# Designing a nanobody against a DUF503 protein

The target is a bacterial DUF503 domain-containing protein, and the sequence may cover just one domain of it.

Target sequence: MKLGTLRIVLQIPQSRSLKTKRQVVKSLKDKLKNRFNISVAEVDDNDLWQRATLGVAIVANEQVFIDQVLESVENYIASNPEVIIVDCEKAFY

Its binding site is mostly helical and mixes aromatic and aliphatic side chains with polar ones. The binder is a nanobody (VHH) of 114 residues.

Starting design: QVQLVESGGGLVQVGGSLRLSCVVSGSVENIYSMGWYRQAPGKRREMVADIFSEGDAIYAGSVKGRFTISRDNAKKTSYLQMNNVKPEDTGVYYCRLLSRGGYWGQGTQVTVSS

In silico complex, binder last:
Amino acid sequence: MKLGTLRIVLQIPQSRSLKTKRQVVKSLKDKLKNRFNISVAEVDDNDLWQRATLGVAIVANEQVFIDQVLESVENYIASNPEVIIVDCEKAFY
Amino acid sequence: QVQLVESGGGLVQVGGSLRLSCVVSGSVENIYSMGWYRQAPGKRREMVADIFSEGDAIYAGSVKGRFTISRDNAKKTSYLQMNNVKPEDTGVYYCRLLSRGGYWGQGTQVTVSS
């Protein structure tokens, strides 16, 4: 059993309120959950209007597969025009 | 049991077009995405395009507007239409299937000549 995590810090430059930030984050989380078998949550910066930190987790048998999924998650987020990835930290356990 | 077979690679002139195909054989359930990656000599393999179960697609910035990924679910096939190719598009192109596991094809060479 292997565990992989991804911690992603996002800027949301068009957001002008907590409500707008939360709508962008919710939409992104929903899209990720519909396309990947992962756990995803906002784990930091919850009160900031233009910044969100997402945590992603996946359990599988092989680290190579976990790495492929997390890479695809990062690519999917990077392609979203409403967000900019500021930092991305991947870890395996 | 699950096999991915790429075809359509070869030599193409700068500004030309090429279409890659990837056929999936075997029993595959819960496909999350089908994608194309490429690797140039001495470089890391990079995502070129990926199409998801919801029908949406993403592209590397270097190919956006020039390449189009599509899939035919009935034929279990993904396609990469490469238009207006550039020398930097040269490399080995790999089909990737993401489901309960990650599956790769053997790769097909694309060479862009001037």
């Amino acid at each position: 059993m292997k565990l992989g995590t991804l911690r992603i810090v996002l800027q949301i430059p068009q957001s002008r309120s907590l409500k707008t930030k939360r709508q962008v984050v919710k939409s992104l989380k929903d899209k990720l959950k519909n396309r990947f078998n992962i756990s995803v949550a906002e784990v930091d910066d919850n009160d900031l209007w233009q910044r969100a930190t997402l945590g992603v987790a996946i359990v599988a048998n092989e680290q190579v597969f976990i790495d492929q999924v997390l890479e695809s998650v990062e690519n999917y987020i990077a392609s979203n025009p409403e967000v900019i990835i500021v930092d991305c930290e991947k870890a395996f356990y | 049991q699950v096999q991915l077979v790429e075809s359509g690679g070869g030599l193409v002139q700068v500004g030309g077009s090429l279409r890659l195909s990837c056929v999936v054989s075997g029993s595959v359930e819960n496909i999350y995405s089908m994608g194309w990656y490429r690797q140039a000599p001495g470089k890391r393999r990079e995502m070129v395009a990926d199409i998801f179960s919801e029908g949406d697609a993403i592209y590397a910035g270097s190919v956006k507007g020039r390449f189009t990924i599509s899939r035919d679910n009935a034929k279990k096939t993904s396609y990469l239409q490469m238009n207006n190719v550039k020398p930097e598009d040269t490399g080995v192109y790999y089909c990737r299937l993401l489901s309960r596991g990650g599956y790769w094809g053997q790769g097909t060479q694309v060479t862009v000549s001037s």

Residues are numbered sequentially along each chain, without an antibody numbering scheme. Every structure and outcome here is computed, and no affinity has been measured. Each step makes one replacement in the running best, which is initially the starting design.

## Step 1: G102A

Q: Following G102A, how does the binder compare with the running best?

A: It is predicted to bind better. Binder G102, in CDR3, only grazes target F65 and Q68. Alanine packs against Q68, and binder R96 gains a hydrogen bond to that same glutamine. The added methyl group may fill a small gap or steady the loop. G102A is carried forward.

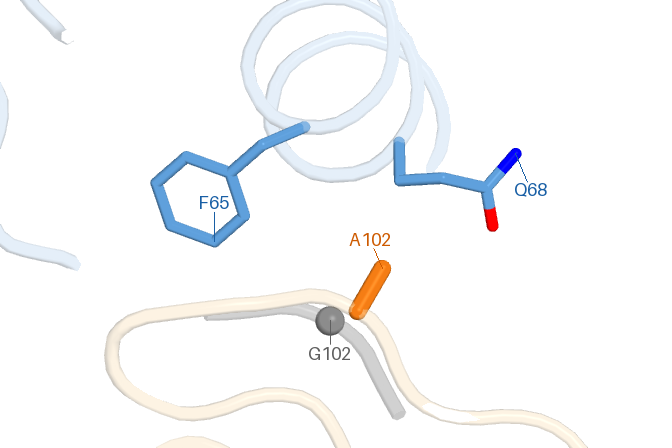
G102A near target F65 and Q68, with the old side chain gray, the new one orange and target residues blue. Dashes in these pictures mark polar contacts in a single prediction; the discussion ignores those that don't recur across predictions.

## Step 2: F52N

Q: Is F52N a gain-of-affinity replacement?

A: No, predicted affinity falls sharply. Binder F52, in CDR2, rests against target R35, F36 and Y76. With asparagine, no reliable pose emerges. A small polar amide is probably a poor substitute for a broad nonpolar ring among these aromatic neighbors. F52 stays.

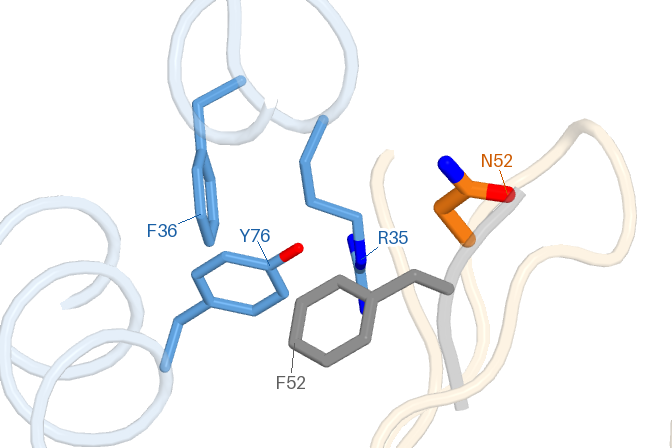
F52N with target R35, F36 and Y76.

## Step 3: R100I

Q: Does R100I make a better, worse or equivalent binder?

A: An equivalent one, by prediction. Arginine and isoleucine at this CDR3 position both just brush target F65, so the interface seems to make little use of either. The running best is unchanged.

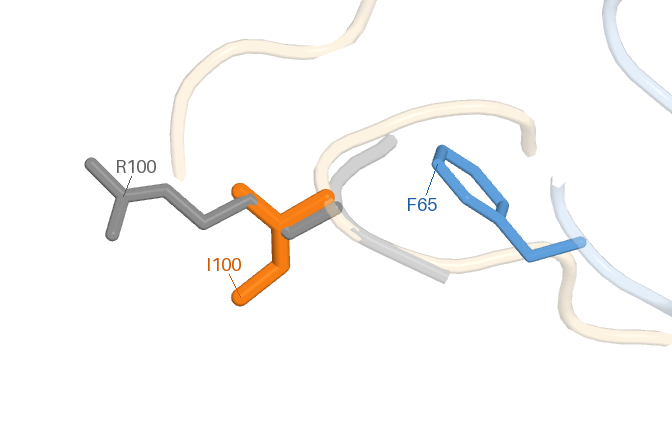
R100I beside target F65.

## Step 4: F52I

Q: Is F52I a good or bad idea for binding?

A: A bad idea, as modelled binding drops steeply. Isoleucine keeps this CDR2 position hydrophobic, yet the complex cannot be placed with confidence. Packing against target R35, F36 and Y76 appears to need the size and flat shape of phenylalanine too. The replacement is dropped.

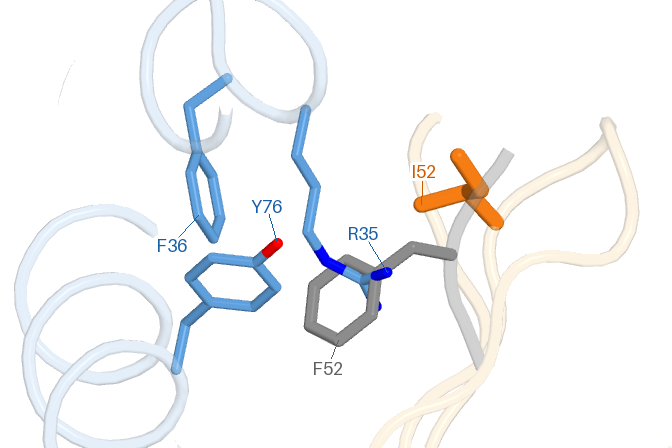
F52I with target R35, F36 and Y76.

## Step 5: Y32D

Q: With Y32D, how does binding compare with the running best?

A: It is predicted to be weaker. Binder Y32, in CDR1, lies against target N37. Aspartate loses that contact and only skims target R35, forming no salt bridge despite the opposite charge. Giving up packing surface for an unpaired charge plausibly explains the decline. Y32D is not kept.

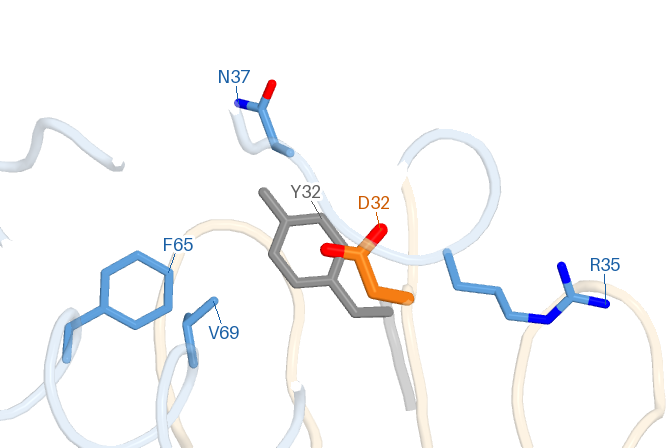
Y32D amid target R35, N37, F65 and V69.

## Step 6: F52Y

Q: Does F52Y bring a gain in affinity?

A: No, it reduces computed affinity, though less than the earlier replacements here. Tyrosine still packs on target R35, F36 and Y76, so the contacts do not explain the loss. Its hydroxyl may be awkward to accommodate in a spot that suits a plain ring. F52 remains.

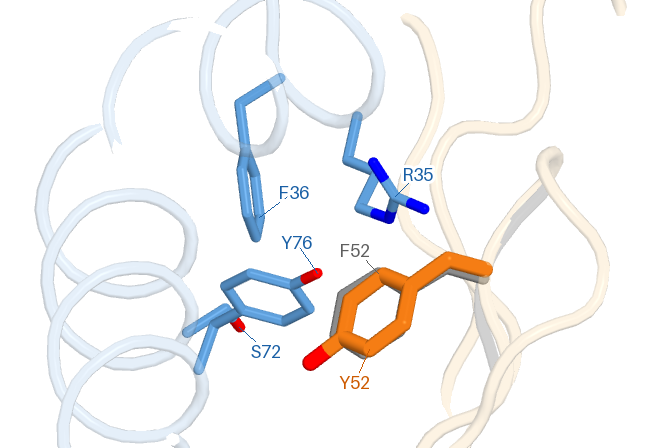
F52Y among target R35, F36, S72 and Y76.

## Step 7: I58H

Q: Is the I58H variant better, worse or equivalent?

A: Far worse in predicted binding. Binder I58, in CDR2, sits against N75, Y76 and S79 on a target helix. Histidine leaves the model without a dependable pose, perhaps because a polar ring cannot reproduce the fit of a branched hydrocarbon. I58 is retained.

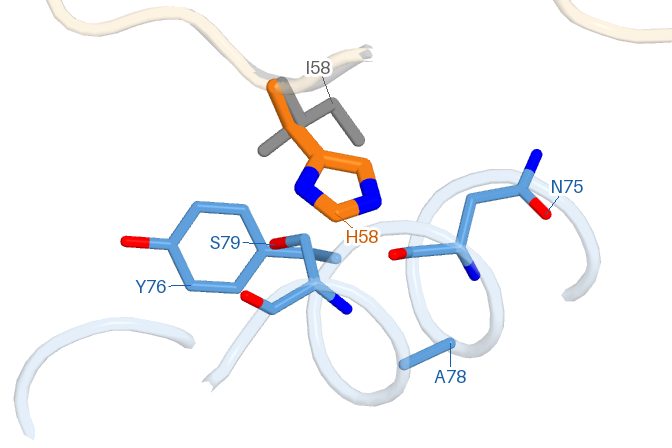
I58H, laid onto the earlier design's pose, with target N75, Y76, A78 and S79.

## Step 8: R96A

Q: For binding, is R96A a good idea or a bad one?

A: A bad one, with a large predicted loss. Binder R96, in CDR3, hydrogen-bonds to target Q68 and S72, whereas alanine makes no lasting contact. Binder Y37 picks up a hydrogen bond to Q68, but this apparently cannot replace arginine's long reach and polar tip. R96 stays.

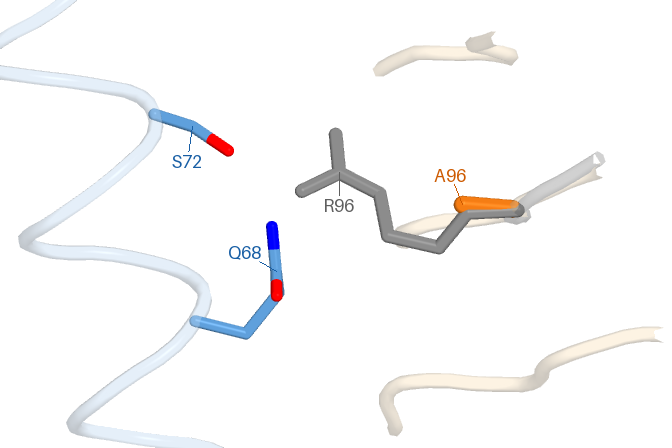
R96A with target Q68 and S72.

## Step 9: L98P

Q: After L98P, how does the binder stand against the running best?

A: It is expected to bind much worse. Binder L98, in CDR3, covers the hydrophobic pair of target F65 and V69. The proline variant yields no trustworthy pose. Proline reaches less far and constrains the backbone, and either could spoil this packing. It is discarded.

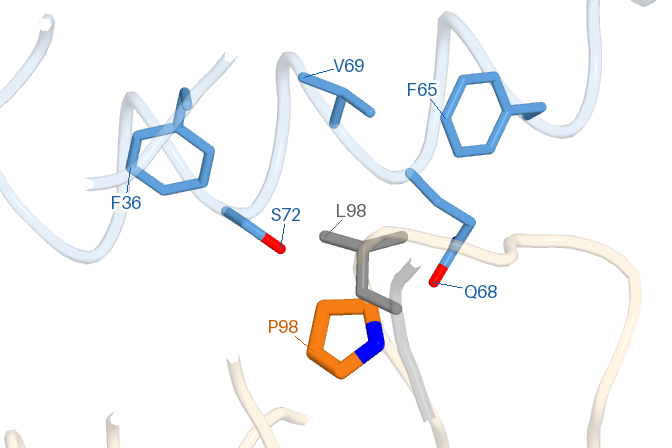
L98P, laid onto the earlier design's pose, with target F36, F65, Q68, V69 and S72.

## Step 10: E54F

Q: Is E54F an affinity-raising replacement?

A: No, predicted affinity is about the same. Binder E54, in CDR2, leans on target R35 without forming a salt bridge. Phenylalanine touches both R35 and N34, but the extra contact brings no clear benefit. The negative charge seems dispensable here. The running best keeps E54.

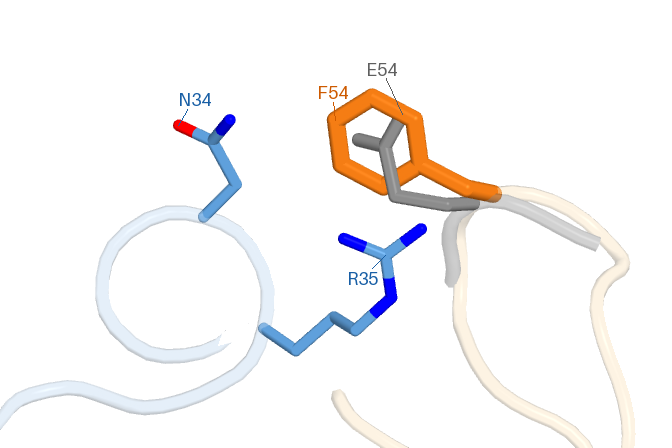
E54F beside target N34 and R35.

## Step 11: G101D

Q: How does G101D rate: better, worse or equivalent?

A: Equivalent in modelled binding. This CDR3 position has only glancing contact with target F65, whether it holds glycine or aspartate. The new charge probably stays exposed to water at the interface's edge. G101D is not adopted.

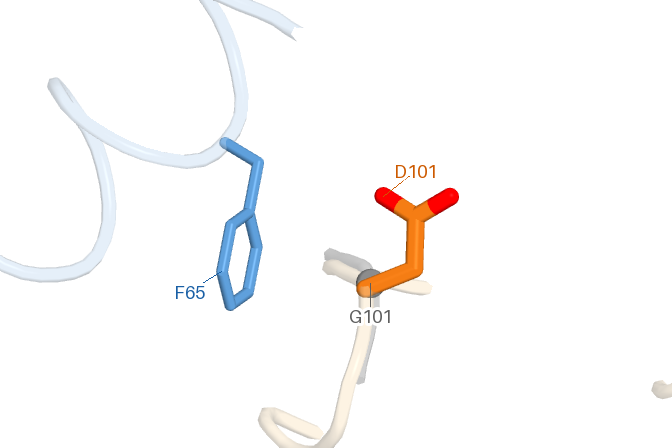
G101D near target F65.

## Step 12: E54K

Q: Is E54K good or bad for binding?

A: Neither, as predicted binding holds steady. Where glutamate packs on target R35, lysine packs on both N34 and R35, while binder R96 loses its hydrogen bond to target Q68. Tolerating a charge reversal suggests that side-chain packing matters more than charge at this position. E54 stays.

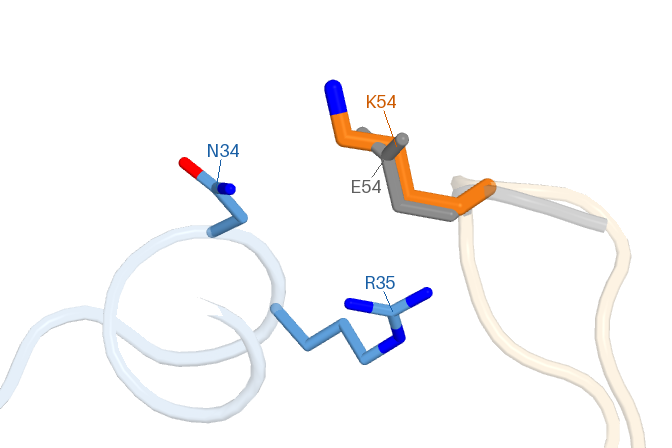
E54K beside target N34 and R35.

## Step 13: D56I

Q: Following D56I, how does the design compare with the running best?

A: It is predicted to bind far more weakly. Binder D56, in CDR2, forms a salt bridge with target R35 and a hydrogen bond to target Y76. Isoleucine can make neither, and no convincing pose is found. The carboxylate likely anchors this loop, and it is retained.

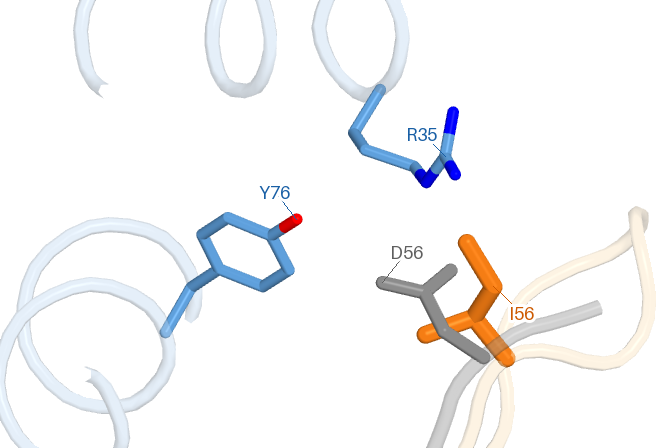
D56I with target R35 and Y76.

## Step 14: R96E

Q: Does R96E improve affinity?

A: No, computed affinity is greatly reduced. Glutamate packs against target Q68 and hydrogen-bonds to it, and binder Y37 also bonds to Q68. Arginine's bond to target S72 is gone, however, just as with alanine. That shared loss suggests S72 is an important partner, although the positive charge may matter too. R96 remains.

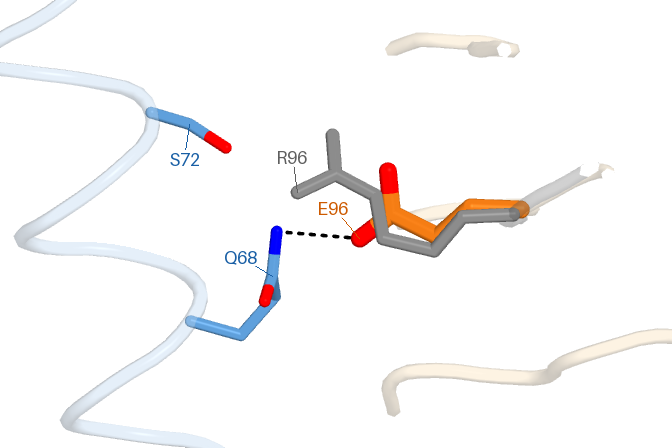
R96E with target Q68 and S72.

## Step 15: Y32I

Q: Does Y32I give a better, worse or equivalent binder?

A: A better one, by prediction. The CDR1 contact shifts from tyrosine on polar target N37 to isoleucine on target F36, a loop residue that binder F52 also touches. Isoleucine probably extends this hydrophobic cluster, which aspartate could not do. Y32I joins G102A in the running best.

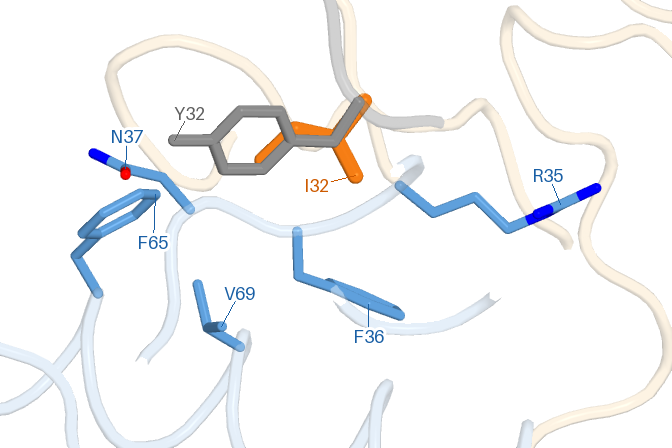
Y32I amid target R35, F36, N37, F65 and V69.

## Step 16: E54D

Q: Is E54D a good move or a bad one for binding?

A: A bad one, since predicted binding drops. Aspartate turns glutamate's packing on target R35 into a salt bridge. Meanwhile, binder D56 gains packing on R35 but loses its hydrogen bond to target Y76. The short acid may disturb its neighbor in a way that the longer glutamate, lysine and phenylalanine do not. E54 is kept.

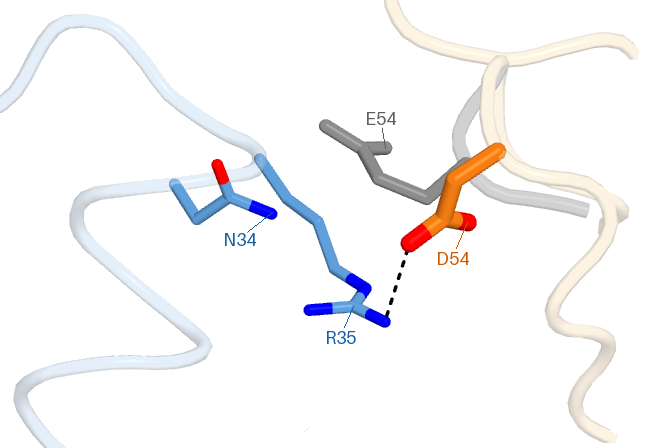
E54D beside target N34 and R35.

## Step 17: R100E

Q: With R100E, how does the binder measure up to the running best?

A: It is expected to bind comparably. Like arginine, glutamate scarcely reaches target F65. Positive, negative and hydrophobic side chains all fare alike here, which suggests a peripheral CDR3 position. The running best stands.

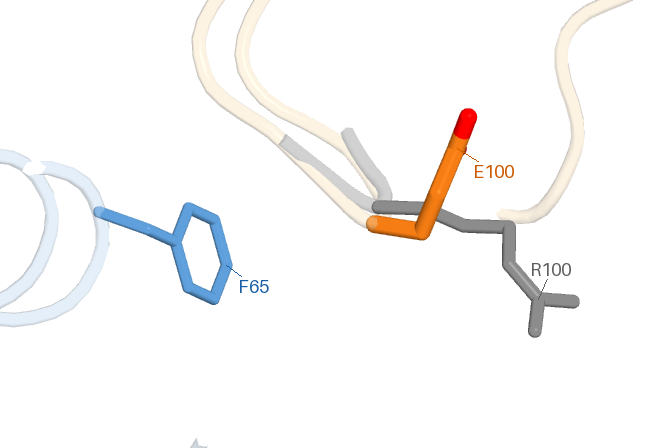
R100E beside target F65.

## Step 18: S99A

Q: Is S99A a gain-of-affinity replacement?

A: No, modelled affinity is essentially unchanged. Serine and alanine at this CDR3 position both make only marginal contact with target F65, so the hydroxyl seems to contribute little. S99A is not carried forward.

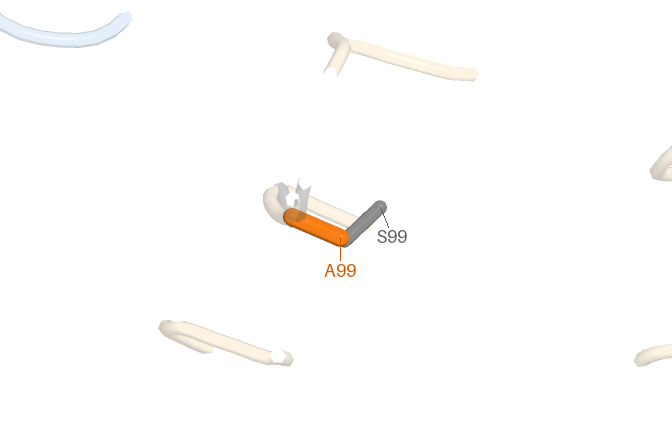
S99A, with no target residue close enough to be drawn.

## Step 19: L98I

Q: Is the L98I binder better, worse or equivalent?

A: Much worse in predicted binding. Leucine packs on target F65 and V69, whereas isoleucine keeps V69 but trades F65 for Q68. Binder R96 also loses its hydrogen bond to Q68, though E54K tolerates that loss. The likelier cause is shape: isoleucine branches nearer the backbone and no longer covers F65. L98 stays.

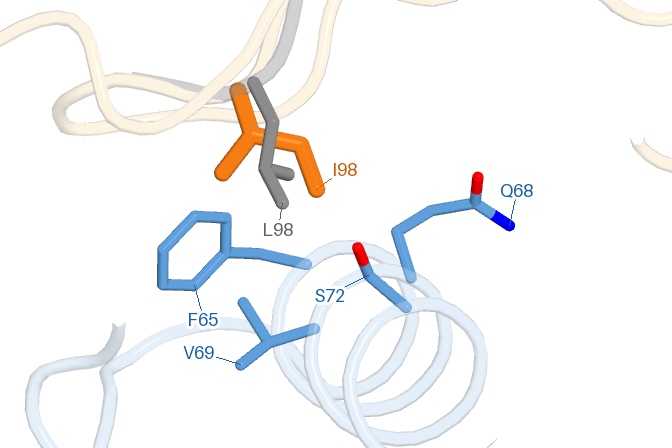
L98I with target F65, Q68, V69 and S72.

## The final design

The overall best carries G102A and Y32I. It is predicted to bind far better than the starting design, and its interface is modelled with confidence.

Final sequence: QVQLVESGGGLVQVGGSLRLSCVVSGSVENIISMGWYRQAPGKRREMVADIFSEGDAIYAGSVKGRFTISRDNAKKTSYLQMNNVKPEDTGVYYCRLLSRGAYWGQGTQVTVSS

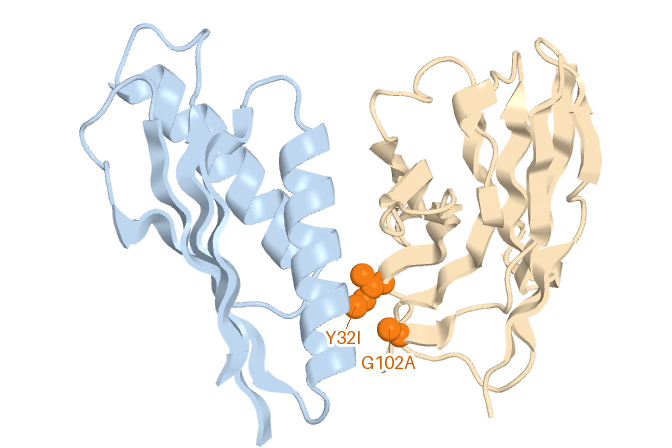
The final complex, with the target pale blue, the binder pale orange and the side chains that differ from the start as orange spheres.

## What this target wants from a binder

The predictions favor closely fitted nonpolar side chains at four binder positions. Phenylalanine at 52 meets target R35, F36 and Y76, and isoleucine at 32 adds to the packing on F36. Isoleucine at 58 lies along target N75, Y76 and S79, while leucine at 98 covers F65 and V69.

They also favor two charged anchors: binder D56 for target R35 and Y76, and binder R96 for target S72 and Q68. A small alanine at 102 suits packing on Q68. Binder framework residues M47 and W104 rest against target N75 and Q68 respectively, but their importance is untested.

Binder positions 99 to 101 accept the replacements tried without predicted gain, and position 54 accepts longer side chains regardless of charge. The predictions argue against aspartate at 32 or 54, histidine at 58, proline at 98 and the loss of either anchor. They also warn against assuming that similar residues are interchangeable: F52Y, E54D and L98I all weaken computed binding, even though E54D adds a salt bridge.